The target was a DUF4258 domain-containing protein from Thermodesulfobacteriota, possibly represented here by a single domain. Its binding site combined helical surface with adjoining loops, and the binder was a 123-residue nanobody.

Target sequence: MIEEIRKKVKTGDYRLTLHAFERCVERDISPDELKEVIISGEIIESYPEDKYGPSCLIWGMTERGRILHVQCSLNPIWIITAYDPTLNPEEWDADFKRRQ

Starting nanobody sequence: QVQLQESGGGLVQAGGSLRLSCAASGRTFSIENMGWFRQAPGKEREFVTAITWSLDQENYADSVKGRFTISRDNAKNTAYLQMNSLKPEDTAVYYCAGAATEVSVTGQLSFYWGQGTQVTVSS

Modelled complex:
């Protein structure tokens, strides 16, 4: 699953929801950082019944060491939202991969 | 590369109105989203409003709902922000931001920013 997402993201075959655009611009998350996380990261949650169709939450680290979560749908590829989970450390384990 | 240019800022009395414009220019490009963000001195940048370029989807921060209206003119690659019933709390530098692709073999998405325009609302 994640390999199909990576292939489409590498070729620019994806879109941002309006919500994702708002969050990314407000929080200084660039499209390059989104791609870095998707390409090198791992799926940590799956949401089969999202309103955008099946979606997942991807954990990853940007090239500069920033931890991000990126929610991404499958077929078509939508970036639904993105955020830095270290801003809410009480909600996540020490690696920011599992909810507490 | 795509460039965004804001205009329409200035000084206005509380209760007044201003209209901001954000024009996109450059070599062949396709806009996906445009929005307005603002930053007051000593505060974090905050979302004001955004619109999709091909659909009639738009969103507003709660603090501006009912007072501000975003619109677009696709032929001019321009977004507009009509700001009514302005309050001193609306005083900030307003930045236009956009998500767009420049036409190429790969067509990669990027974010673009304007330089900002000052809006000052006097009491």
């Amino acid at each position: 699953m994640i390999e199909e997402i990576r292939k489409k993201v590498k070729t620019g075959d994806y879109r941002l929801t309006l919500h994702a655009f708002e969050r990314c611009v407000e929080r200084d998350i660039s499209p390059d950082e989104l791609k870095e996380v998707i390409i090198s990261g791992e799926i940590i949650e799956s949401y089969p019944e999202d309103k955008y169709g099946p979606s997942c939450l991807i954990w990853g680290m940007t090239e500069r060491g920033r931890i991000l979560h990126v929610q991404c749908s499958l077929n078509p590829i939508w970036i639904i939202t993105a955020y830095d989970p270290t801003l809410n450390p009480e909600e996540w384990d020490a690696d920011f991969k599992r909810r507490q | 590369q795509v460039q965004l240019q804001e205009s329409g800022g200035g000084l206005v009395q509380a209760g007044g109105s201003l209209r901001l414009s954000c024009a996109a220019s450059g070599r062949t490009f396709s806009i996906e989203n445009m929005g307005w963000f603002r930053q007051a001195p000593g505060k974090e940048r905050e979302f004001v409003t955004a619109i999709t370029w091909s659909l009639d989807q738009e969103n507003y921060a709660d603090s501006v709902k009912g007072r501000f209206t975003i619109s677009r003119d696709n032929a001019k690659n321009t977004a507009y922000l009509q700001m009514n019933s302005l309050k001193p709390e609306d005083t900030a530098v307003y930045y236009c931001a956009g998500a767009a692709t420049e036409v190429s073999v790969t067509g990669q998405l990027s974010f673009y920013w304007g330089q900002g325009t000052q809006v000052t609302v006097s009491s």

The site included the target's helical residues Leu18, Phe21, Glu22, Cys24, Val25, Glu26 and Pro31, along with loop residues such as Tyr14 and Leu16. The nanobody met it with its framework and all three complementarity-determining regions (CDRs). Residues are numbered sequentially along each chain, not by an antibody scheme.

All structures and effects described here were predicted from a structural model, and none was verified by experiment. Every mutation was made in the nanobody, and each mutant was compared with the parent sequence, the best design up to that point.

## Mutant 1: Leu55Ser/Ser110Arg

Leu55 in CDR2 had no lasting contact with the target, and Ser110 in CDR3 only grazed the target's Pro31. The double mutation was predicted to tighten the nanobody's grip, and this mutant became the parent sequence. Neither new residue added a contact, although the binder's Asn33 now packed against the target's Leu18. The contacts did not clearly explain the gain or assign it to either mutation.

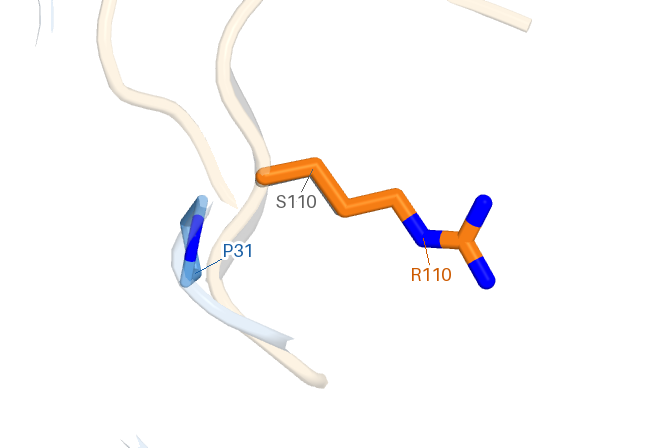
Ser110Arg beside the target's Pro31, with the old side chain in gray, the new one in orange and target residues in blue. The close-ups each come from a single predicted structure, whose polar contacts are dashed; the discussion ignores those that don't recur across predictions.

## Mutant 2: Asn59Gln

Asn59 in CDR2 both hydrogen-bonded to and packed against the target's Glu22. In the modelled complex, Asn59Gln was an affinity-reducing change. Glutamine kept the hydrogen bond but lost the packing, and the binder's Phe37 lost contact with the target's Glu26. The extra methylene group probably made the side chain too long for a close fit.

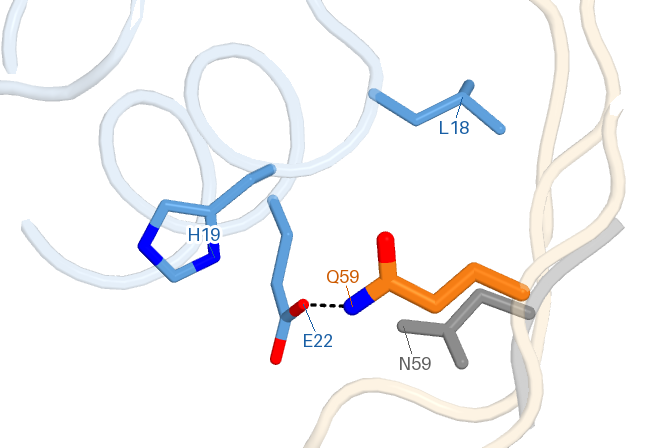
Asn59Gln with the target's Leu18, His19 and Glu22.

## Mutant 3: Met34Phe/Ala97Arg

Met34 in CDR1 brushed the target's Phe21, while Ala97 in CDR3 rested on its Val25. With both mutations applied, predicted binding was greatly reduced. The new residues touched the same partners, but the binder's Asn33 lost Leu18 and its Phe111 lost Val25. Either larger side chain may have displaced its neighbours, and arginine also brought a charge to a nonpolar surface.

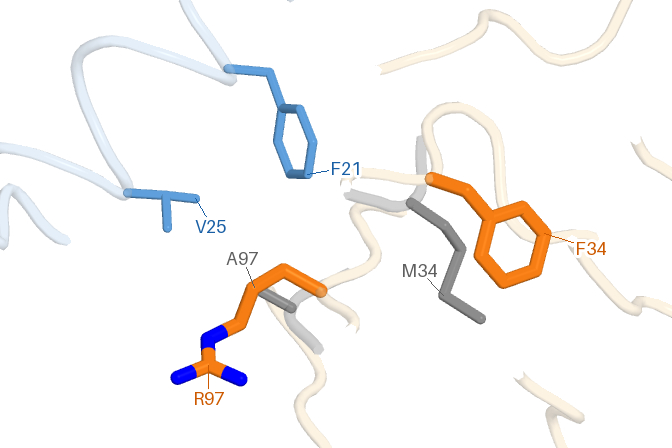
Met34Phe/Ala97Arg with the target's Phe21 and Val25.

## Mutant 4: Asn33His/Ala99Trp

Asn33 in CDR1 packed against the target's Leu18 and Phe21, and Ala99 in CDR3 also touched Phe21. The pair was computed to destabilize binding. His33 added a hydrogen bond to the target's Leu16 backbone, and Trp99 spread across Tyr14, Leu16, Phe21 and Pro31. However, the binder's Leu109 lost Leu16 and its Thr52 lost Leu18, suggesting that the new contacts came at the expense of existing ones.

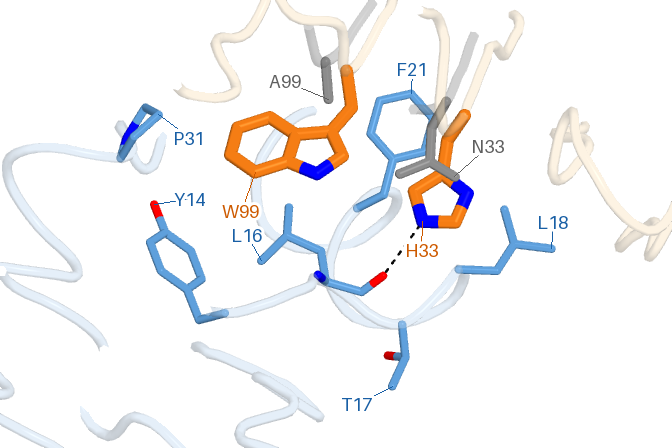
Asn33His/Ala99Trp with the target's Tyr14, Leu16, Thr17, Leu18, Phe21 and Pro31.

## Mutant 5: Gly98Pro

Gly98 in CDR3 lay at the edge of contact with the target's Phe21. Proline here loosened the predicted grip severely. It made no lasting contact, and no other interaction changed. Because proline restricts the backbone and lacks an amide hydrogen, it may have strained the base of CDR3.

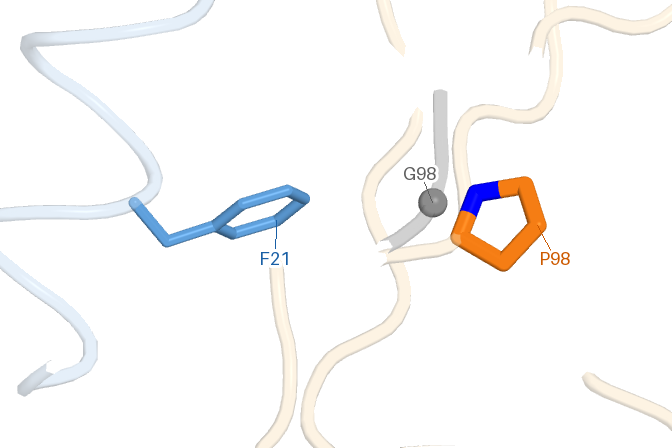
Gly98Pro near the target's Phe21.

## Mutant 6: Asn33His

Asn33, which lay against the target's Leu18 and Phe21, was now replaced on its own. The model made this an affinity-enhancing change, and it joined the parent sequence. His33 kept both contacts and hydrogen-bonded to the target's Leu16 backbone, as did the binder's Glu32. The binder's Gln57 replaced Thr52 against Leu18. An imidazole ring can both pack and hydrogen-bond, which probably suited this border between nonpolar side chains and exposed backbone. The result also implicated Trp99 in the loss seen with mutant 4.

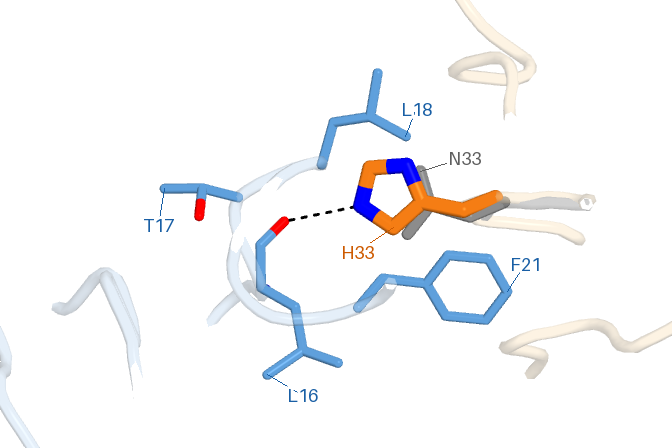
Asn33His with the target's Leu16, Thr17, Leu18 and Phe21.

## Mutant 7: Ala99Trp/Phe111Leu

Ala99 touched the target's Phe21, while Phe111 in CDR3 covered Leu16, Phe21, Cys24, Val25, Ser30 and Pro31. With these mutations, binding was expected to be much weaker. Trp99 took over most of that patch, leaving Leu111 with only Val25 and Pro31, and the binder's Leu109 again lost Leu16. A large ring supplied from position 99 was apparently no substitute for the original arrangement.

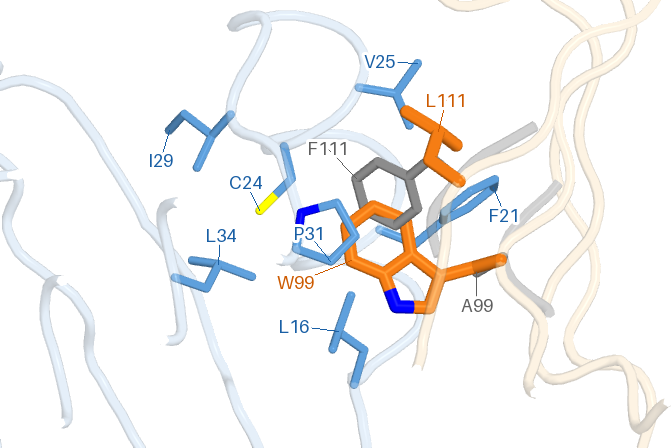
Ala99Trp/Phe111Leu with the target's Leu16, Phe21, Cys24, Val25, Ile29, Pro31 and Leu34.

## Mutant 8: Gly35Asp

Gly35 in CDR1 made only glancing contact with the target's Phe21. Aspartate was predicted to be strongly destabilizing for binding, and the complex could no longer be modelled with confidence. A charged side chain probably found neither room nor a partner so close to the aromatic ring.

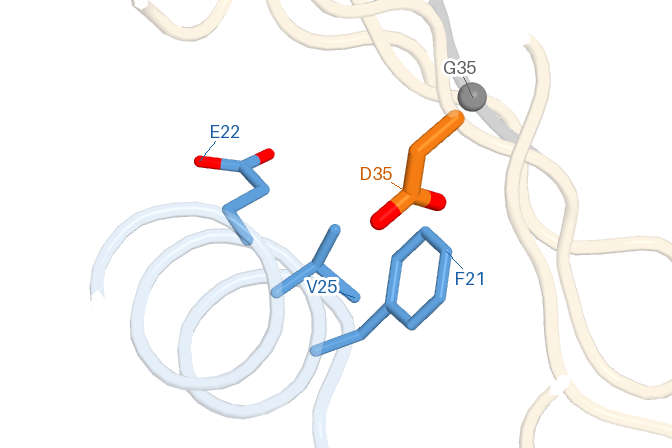
Gly35Asp laid onto the parent's pose, with the target's Phe21, Glu22 and Val25.

## Mutant 9: Gly107Pro

Gly107 in CDR3 had no stable contact with the target. Its replacement left the predicted grip about as it was, and the parent sequence was retained. Pro107 grazed the target's Thr11 and Gly12, while the binder's Gln108 lost its hydrogen bonds to the Lys10 backbone and to Lys35. Those peripheral bonds may have been worth little, or a stiffer loop may have offset their loss.

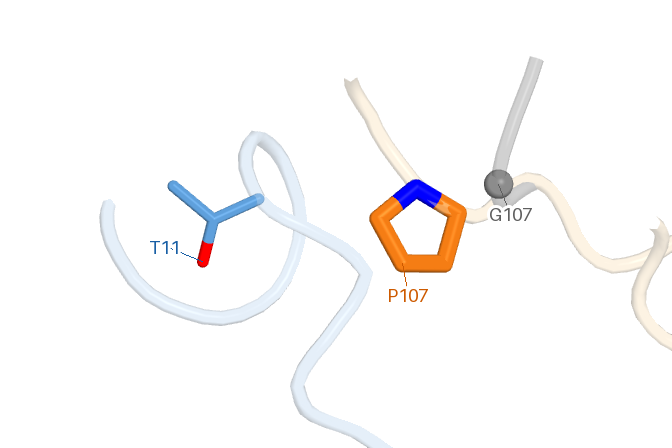
Gly107Pro beside the target's Thr11.

## Mutant 10: Ala97Val/Leu109Tyr

In CDR3, Ala97 now only skimmed the target's Phe21 and Val25, and Leu109 packed against its Tyr14 and Leu16. The combination was affinity-neutral in the model and was not carried forward. Val97 packed against both of its neighbours, while Tyr109 added Arg15, Pro31 and a hydrogen bond to the Leu16 backbone. The binder's Glu32 exchanged its own bond to that backbone for a salt bridge with Arg15, so gains and losses may have balanced.

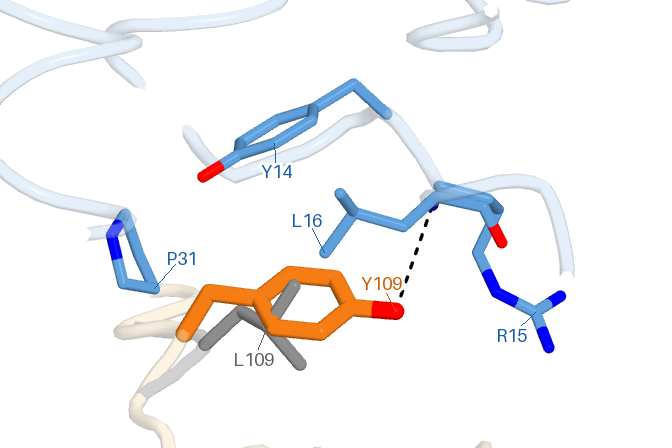
Leu109Tyr with the target's Tyr14, Arg15, Leu16 and Pro31.

## Mutant 11: Phe111Pro

Phe111 spanned the target's hydrophobic patch from Leu16 to Pro31. With proline in its place, predicted binding fell sharply. Only the Pro31 contact survived at this position, and the binder's Gln108 lost its hydrogen bonds. As in mutant 7, removing the phenyl ring probably spoiled the central packing, and proline may also have distorted the loop.

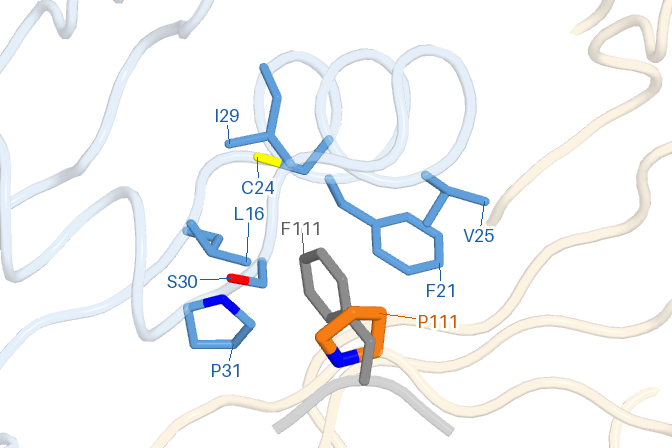
Phe111Pro with the target's Leu16, Phe21, Cys24, Val25, Ile29, Ser30 and Pro31.

## Mutant 12: Leu109Glu

Leu109 lay against the target's Tyr14 and Leu16. Glutamate was computed to destabilize binding. It only brushed those residues and Pro31, and the binder's Gln108 lost its bond to the Lys10 backbone. A carboxylate is costly to remove from water, which likely made it a poor match for a surface that accepted leucine or tyrosine.

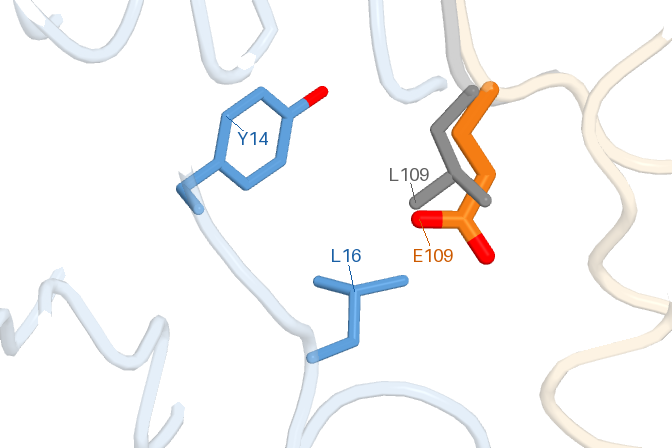
Leu109Glu with the target's Tyr14 and Leu16.

## Mutant 13: Glu32Ile

The binder's Glu32, in CDR1, packed against the target's Arg15 and hydrogen-bonded to its Leu16 backbone. Isoleucine left the modelled grip essentially unchanged and was not adopted. It made only marginal contact with Leu16, while the binder's Leu109 gained Pro31. The glutamate's interactions therefore seemed dispensable.

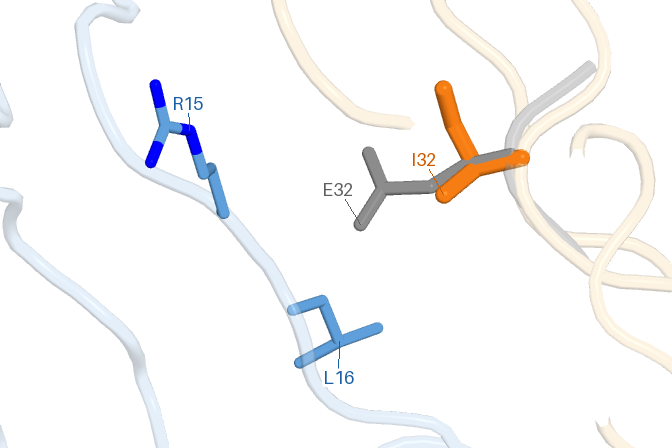
Glu32Ile with the target's Arg15 and Leu16.

## Mutant 14: Thr101Trp/Gly107Pro

Neither Thr101 nor Gly107, both in CDR3, had a persistent contact with the target. Together the mutations were predicted to enhance affinity, and both entered the parent sequence. Trp101 packed against the target's Gly12 and Tyr14, while Pro107 grazed Thr11 and Gly12. The binder's Glu32, Thr106 and Leu109 also gained packing, although Gln108 lost its bond to Lys10. Since Gly107Pro alone had been neutral, the indole probably supplied the gain by covering unused surface, perhaps with help from the proline.

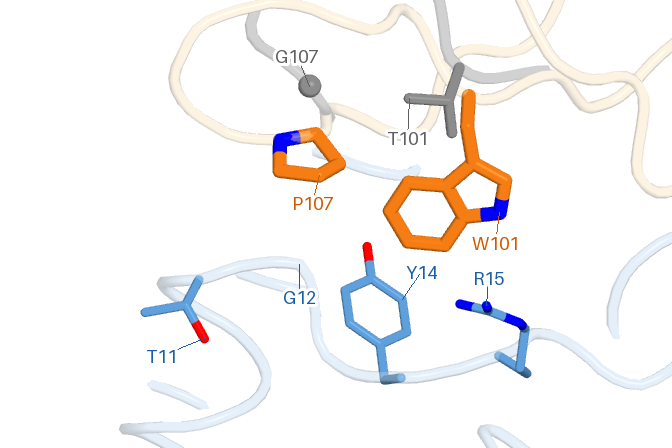
Thr101Trp/Gly107Pro with the target's Thr11, Gly12, Tyr14 and Arg15.

## Mutant 15: Ala50Ile/Arg110Lys

Ala50 in CDR2 packed against the target's Leu18 and Phe21, and Arg110 by now formed a salt bridge with its Asp32. With both replaced, predicted binding was maintained, and the parent sequence stood. Ile50 additionally reached Glu22, but Lys110 lost the salt bridge, the binder's Phe37 and Phe47 lost their interactions with Glu26, and its Thr106 left Thr11. The added packing may have offset these losses.

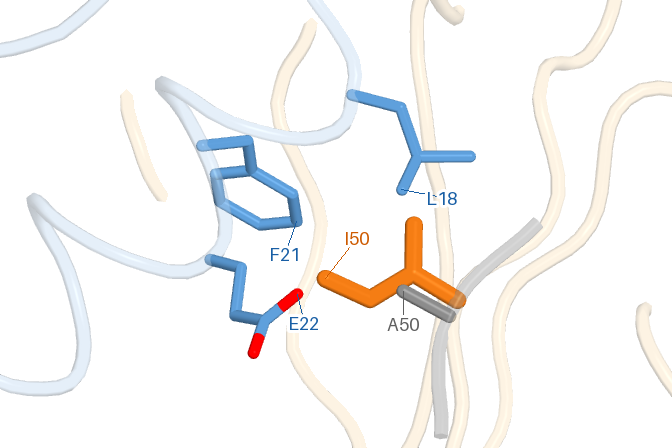
Ala50Ile with the target's Leu18, Phe21 and Glu22.

## Mutant 16: Ala50Arg/Leu109Ser

Ala50 rested on the target's Leu18 and Phe21, and Leu109 on its Tyr14, Leu16 and Pro31. The pair was predicted to destabilize binding severely, and no reliable arrangement of the complex emerged. Arginine probably crowded a nonpolar contact with a charge, while serine removed hydrophobic bulk, but their effects could not be separated.

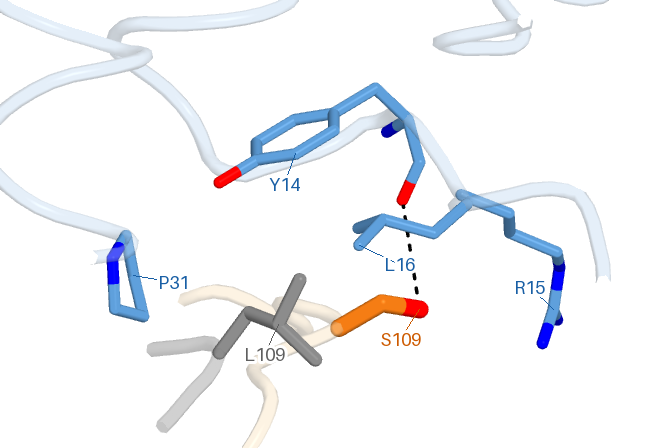
Leu109Ser with the target's Tyr14, Arg15, Leu16 and Pro31.

## The resulting design

The best design was mutant 14, which carried Asn33His/Leu55Ser/Thr101Trp/Gly107Pro/Ser110Arg. It was predicted to bind far better than the starting nanobody, and its interface was modelled with confidence.

Final nanobody sequence: QVQLQESGGGLVQAGGSLRLSCAASGRTFSIEHMGWFRQAPGKEREFVTAITWSSDQENYADSVKGRFTISRDNAKNTAYLQMNSLKPEDTAVYYCAGAAWEVSVTPQLRFYWGQGTQVTVSS

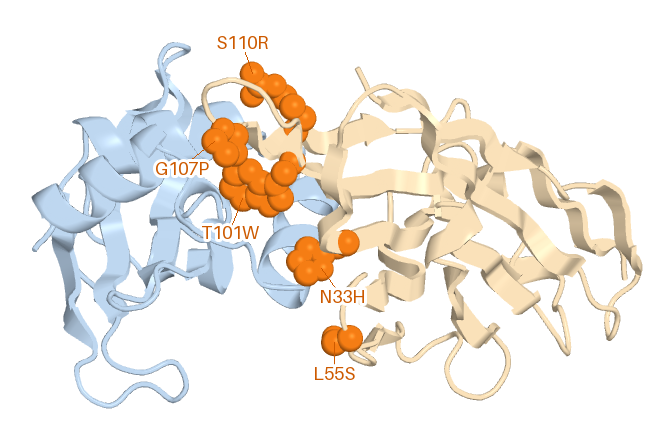
The final complex, with the target in pale blue, the nanobody in pale orange and the side chains that differ from the start as orange spheres.

The predictions favored close coverage of the target's hydrophobic patch around Leu16, Phe21, Val25 and Pro31. On the binder, this meant phenylalanine at 111 and a large uncharged residue at 109, with framework residues Phe37 and Trp113 against Val25. Near the target's Phe21, they favored glycine at binder positions 35 and 98, alanine at 99, and alanine or another aliphatic residue at 50 and 97.

The traceable gains came around this core, from His33 against the target's Leu16 backbone and Leu18, and from Trp101, accompanied by Pro107, against its Gly12 and Tyr14. The short amide of the binder's Asn59 suited the target's Glu22, whereas the polar contacts of binder residues 32, 108 and 110 appeared less essential. The predictions argued against charges facing the patch, proline at 98 or 111, and bulk at 99, where added contacts displaced existing packing.